Researcher: This site mixes greasy side chains and exposed backbone with acidic groups, so a binder has to cover the nonpolar parts without stranding a charge away from water. The target is a response regulatory domain-containing protein from an unclassified bacterium, and the binder is a nanobody, with both chains numbered sequentially.

Target: MSKIKVMFSSRPKLLSDIIRNMIERQSDMIVVGEVIDPIELIFALRDTDVDVVIITPHKANGEPRICGQLLKENPKMRILILTGESESVHIYQSGSRPEKIERPTEQIIIDVIRNHN

Starting nanobody: QVQLVESGGGLVQAGGSLRLSCAASGRTSDIISTGWFRQAQGKEREFVATIIKKSGSTYYTNSVKGRFTISRDDATNTVYLQMNSLKPEDTAIYYCAAEVFYHFGGYNLPENYNYWGQGTQVTVSS

Modelled complex:
Amino acid sequence: MSKIKVMFSSRPKLLSDIIRNMIERQSDMIVVGEVIDPIELIFALRDTDVDVVIITPHKANGEPRICGQLLKENPKMRILILTGESESVHIYQSGSRPEKIERPTEQIIIDVIRNHN
Amino acid sequence: QVQLVESGGGLVQAGGSLRLSCAASGRTSDIISTGWFRQAQGKEREFVATIIKKSGSTYYTNSVKGRFTISRDDATNTVYLQMNSLKPEDTAIYYCAAEVFYHFGGYNLPENYNYWGQGTQVTVSS
């Protein structure tokens, strides 16, 4: 069974490092790359197969518009936005309203990445 | 783990042609791009060409544009470098390299390539 391919926005670095370490401990997941600015994901996803993108926003603005474009071009992909020192997770995927989970545990984040429905 | 094996090097007269092969094995599904680098005696390793697996996009250093063509055979996990109109300045050890971790804009940087072959010598005589 192939591993779940995860890509990060790597700003801010501290939060992204925490999430990266959590993902790398999972035997069914692999980190396939990073970008600094979420706008770079437009190009990265054309060159790389990715199942889940995790964005740790530098700013709150702009992320919803880029999510729409990313999902339009990558309709099977999921986008997780981790805000405010991981106080919430916003989940974006094609054909669904965005979901929000307050104060998710590590296991909840992992379950969302695994798409346990 | 990805293993890369180059072949096809040798001695050729200026103006001649060679085709290098880079056969990949192991976890080849992880490969994002495959590139060729070369190192002439006494010089640093320099970028030659790369091909992106998913998009098929190709990139070349300026000194080889129009003479070298990089291509990929998905069925055999093999990347080729067709080298035409060879010049003595193309003499070098040619290394195949594979990128399995994406970095934006870094296709020509050797530090962004995770796996390397052992190299194959190309010698162009005048």

Modeller: Every structure and binding outcome here is a computed estimate, and none has been measured.

Researcher: Take I to V at position 32, K to N at position 54 and Y to F at position 102. In CDR1, I32 touches target T48. In CDR2, K54 forms a salt bridge with target D49 and hydrogen bonds to the backbone of L45 and T48. In CDR3, Y102 rests against target M7, V35 and A44 and pairs its backbone with V32 and E34. How is binding affected?

Modeller: Negatively, the prediction says, and no reliable pose emerges. Losing the lysine's charge and reach is a plausible cause, but the three edits can't be separated. The start remains the running best.

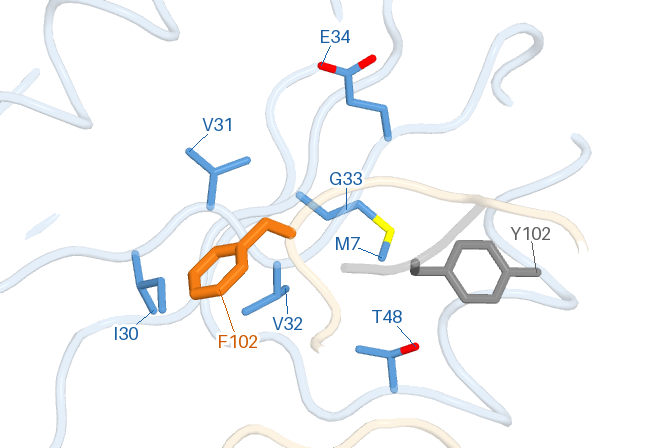
Y to F at position 102, overlaid on the earlier pose near target M7, V32 and E34, with the old side chain gray, the new one orange and target residues blue. In every panel, a dashed line is a polar contact in that particular model; a bond that most other predictions lack is treated as absent in the text.

Researcher: H103 in CDR3 only grazes target E34. Can I order H to Y at position 103 without worrying about losing binding?

Modeller: Yes, predicted binding holds steady. The tyrosine lies against E34, while the binder's Y102 loses touch with target V35, so the changes may cancel. The edit isn't kept.

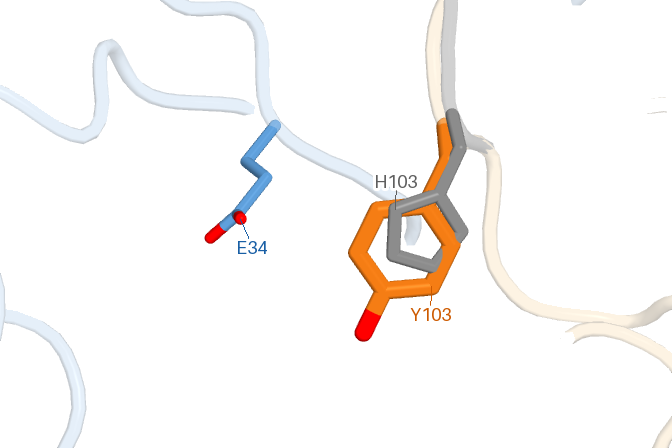
H to Y at position 103, beside target E34.

Researcher: F101 in CDR3 covers target R20 and the stretch from V31 to E34. Determine whether binding rises after F to L at position 101.

Modeller: No, it is predicted to fall, and the pose becomes uncertain. Leucine is still greasy, so the broad, flat ring probably matters for covering that stretch. F101 stays.

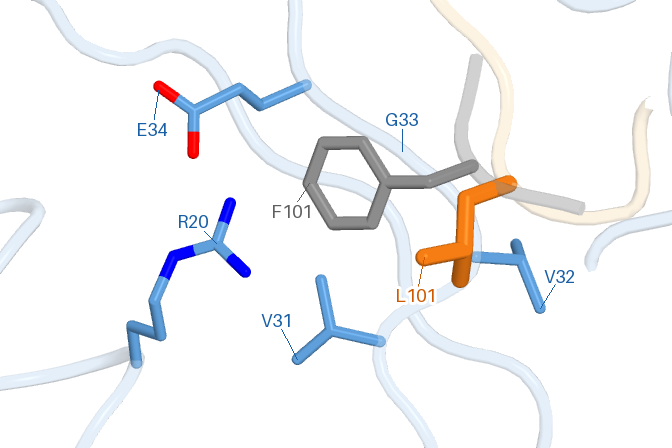
F to L at position 101, with target R20 and V31 through E34.

Researcher: What does Y to N at position 102 do, where the ring meets target M7, V35 and A44?

Modeller: It weakens predicted binding and leaves no dependable pose. Asparagine could make the same backbone hydrogen bonds, which suggests they need a large side chain anchored in the nonpolar patch. Y102 stays.

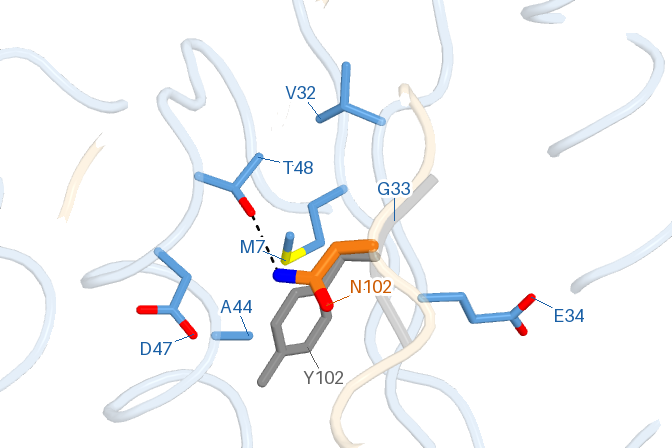
Y to N at position 102, near target M7, V32, E34 and A44.

Researcher: L109 in CDR3 has no steady contact with the target. Is L to K at position 109 safe to order?

Modeller: Yes, binding is expected to improve greatly, and this becomes the running best. The lysine makes no steady contact either, so contacts don't explain the gain. It might favor a useful loop shape or offer long-range attraction to the acidic site.

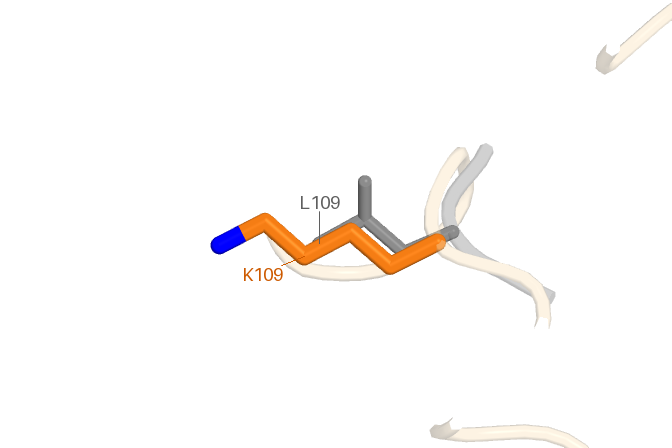
L to K at position 109, with no target residue near enough to draw.

Researcher: Consider I to E at position 52, V to T at position 100 and Y to N at position 102. I52 in CDR2 leans on target D47, V100 brushes target V32, and Y102 now also reaches D47. Does binding rise?

Modeller: No, the computed binding falls sharply, with no credible pose. The asparagine was already unfavorable alone, and a glutamate beside target D47 could add repulsion. None of these is kept.

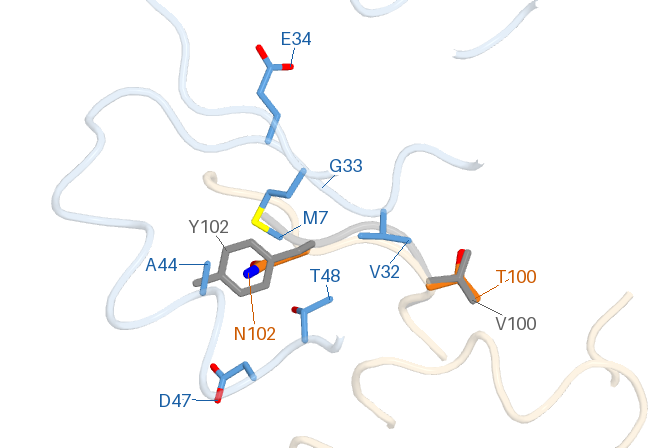
Y to N at position 102 and V to T at position 100, overlaid on the earlier pose near target M7, V32 and A44.

Researcher: How does binding respond to I to R at position 32, which touches target T48?

Modeller: It drops in the prediction. Arginine still touches T48 but gains no salt bridge, and the binder's F104 loses target F43. Positive charge alone seems insufficient, so I32 stays.

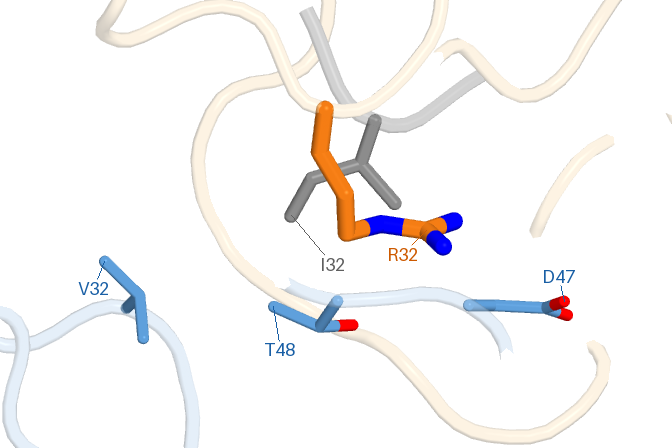
I to R at position 32, near target V32, D47 and T48.

Researcher: K54 lies along target R46 through D49, bonding to the backbone and to the D49 side chain. Can I order K to R at position 54 without losing binding?

Modeller: No, the model expects weaker binding. Arginine keeps the salt bridge but loses the hydrogen bonds to target L45 and T48, and the contact with R46. Lysine's compact tip probably fits those backbone carbonyls better than a flat guanidinium, so it stays.

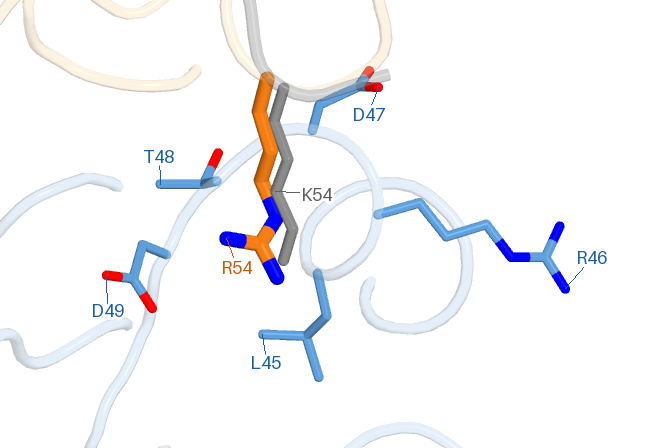
K to R at position 54, with target L45 through D49.

Researcher: Determine whether binding rises after K to N at position 54, Y to D at position 102 and F to E at position 104. K54 holds target D49, Y102 covers the patch around M7, and F104 sits against target E40 and F43.

Modeller: No, predicted binding falls steeply and no pose can be trusted. Two rings become acids and a positive charge disappears, all facing an acidic surface. Lost packing and repulsion may both contribute, and the running best stands.

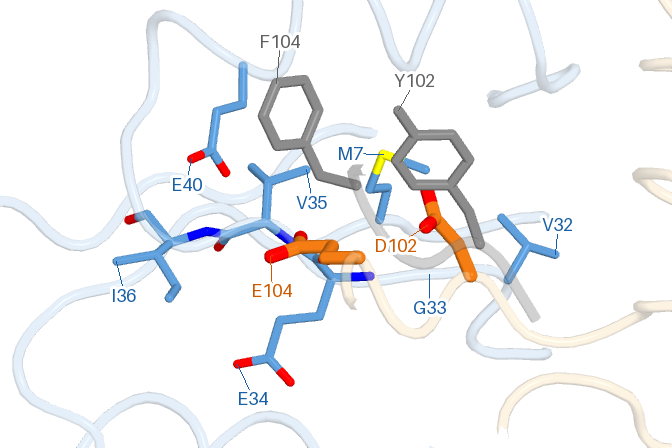
Y to D at position 102 and F to E at position 104, overlaid on the earlier pose near target M7, E34 and E40.

Researcher: What about V to A at position 100, Y to F at position 102 and F to L at position 104? The old residues touch target V32 lightly, the M7 patch and D47, and E40 and F43, respectively.

Modeller: Predicted binding suffers, though the pose survives. A100 still grazes V32. F102 keeps the nonpolar contacts and backbone bond but loses D47, while L104 loses F43. The hydroxyl and the ring at 104 may each help, but neither is isolated. These edits are dropped.

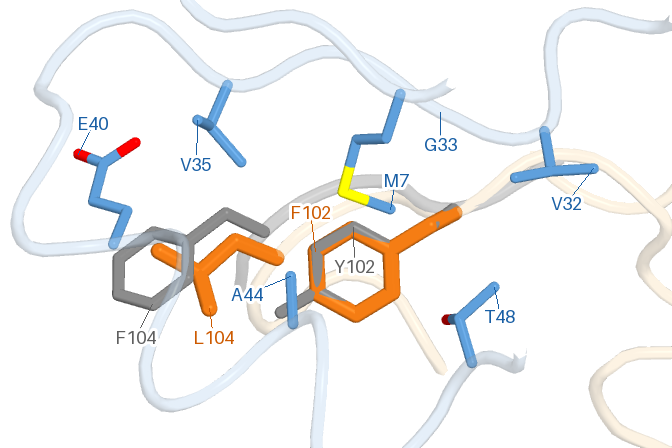
Y to F at position 102 and F to L at position 104, near target M7, V35, E40 and A44.

Researcher: Can I safely order F to N at position 101, Y to T at position 102 and F to Q at position 104? Those rings cover target V31 through E34, the M7 patch, and E40 and F43.

Modeller: No, binding is expected to drop heavily, with no convincing pose. Smaller polar side chains presumably can't replace the surface those rings bury. The running best is unchanged.

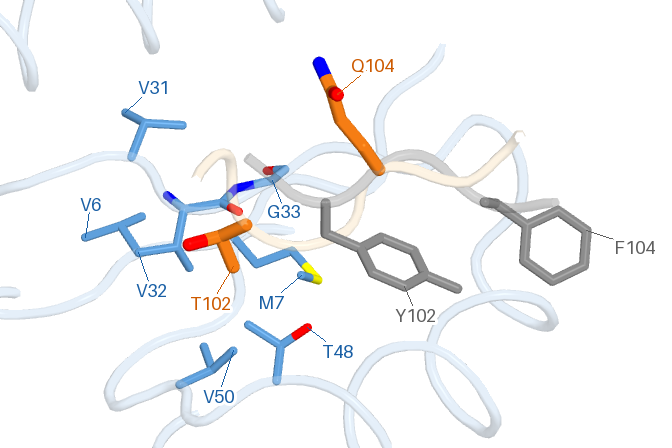
Y to T at position 102 and F to Q at position 104, overlaid on the earlier pose near target M7, V32 and T48.

Researcher: Take I to V at position 52, F to Y at position 101 and Y to R at position 102, which contact target D47, V31 through E34, and the M7 patch. Does binding go up?

Modeller: No, it goes far down in the prediction, and the pose is unresolved. Pushing arginine's charge into the nonpolar patch is a likely cost, though the other edits may share the blame. None carries forward.

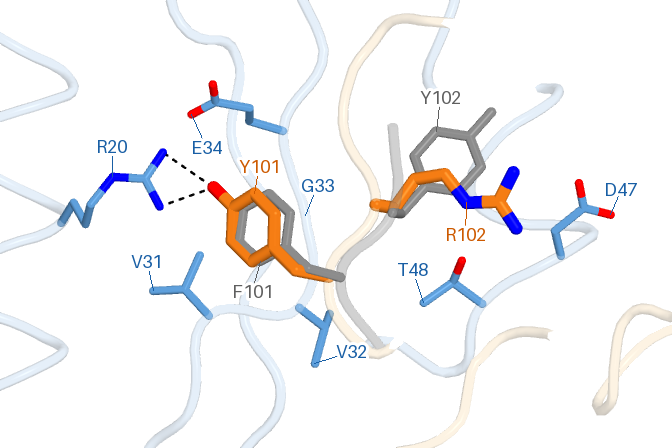
Y to R at position 102 and F to Y at position 101, near target R20, V32, E34 and D47.

Researcher: How is binding affected by I to V at position 52, T to I at position 58 and H to R at position 103? I52 touches target D47, while T58 in CDR2 and H103 have no steady partner in the running best.

Modeller: Positively, by prediction, making this the running best. V52 still touches D47, I58 has no steady contact, and R103 forms a salt bridge with target E34. That bridge is an appealing explanation, since tyrosine only lay against E34, but the credit belongs to the group.

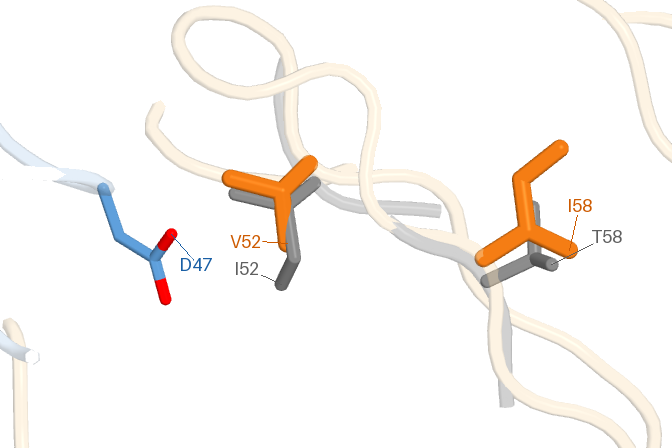
I to V at position 52 and T to I at position 58, with target D47.

Researcher: Can I order S to A at position 33, S to K at position 57 and G to N at position 105 without worry? S57 in CDR2 skims target D47, and the other two make no steady contact.

Modeller: Yes, modelled binding improves, and all three join the running best. K57 forms a salt bridge with D47, while A33 and N105 still lack steady contacts. The binder's Y107 also gains a hydrogen bond to D47, and Y102 reaches target T48. Better pairing around D47 may be responsible, though no edit is isolated.

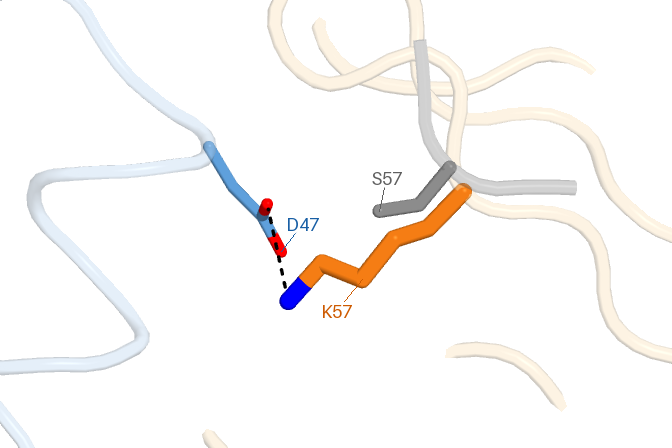
S to K at position 57, beside target D47.

Researcher: Determine whether binding rises after F to W at position 101, Y to S at position 102 and F to I at position 104. F101 spans target R20 and V31 through E34, Y102 covers the M7 patch, and F104 meets E40 and F43.

Modeller: No, it is predicted to fall greatly, without a reliable pose. Serine and isoleucine remove two rings, and tryptophan may be too bulky, though its own effect is unknown. The running best stands.

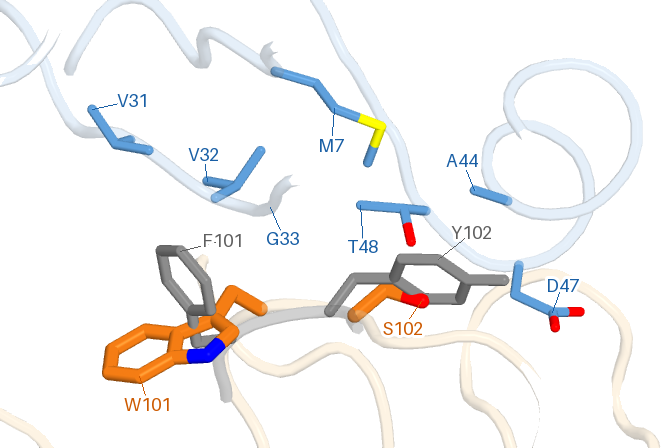
Y to S at position 102 and F to W at position 101, near target M7, V32, G33 and A44.

Researcher: Which design is best overall, and what does this target want?

Modeller: The design carrying A33, V52, K57, I58, R103, N105 and K109, with a confidently modelled interface and far better predicted binding than the start.

Final nanobody: QVQLVESGGGLVQAGGSLRLSCAASGRTSDIIATGWFRQAQGKEREFVATIVKKSGKIYYTNSVKGRFTISRDDATNTVYLQMNSLKPEDTAIYYCAAEVFYRFNGYNKPENYNYWGQGTQVTVSS

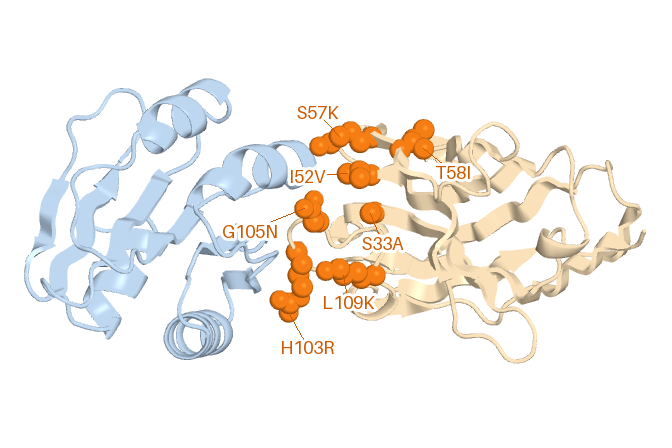
The whole final complex, with the target pale blue, the binder pale orange and side chains that differ from the start as orange spheres.

Modeller: The predictions favor an aromatic CDR3 core: F101 over target V31 through E34, Y102 on M7, V35 and A44 with its backbone paired to the target's, and probably F104 against F43. Around it they favor positive side chains with acidic partners: lysine specifically at 54 for target D49 and the nearby backbone and, less certainly, K57 for D47 and R103 for E34. The binder's S55 and Y107 add hydrogen bonds to D47, and K109 is strongly favored without any steady contact. They disfavor small or charged replacements for the rings, arginine at binder positions 32 or 54, and probably new acids facing this site.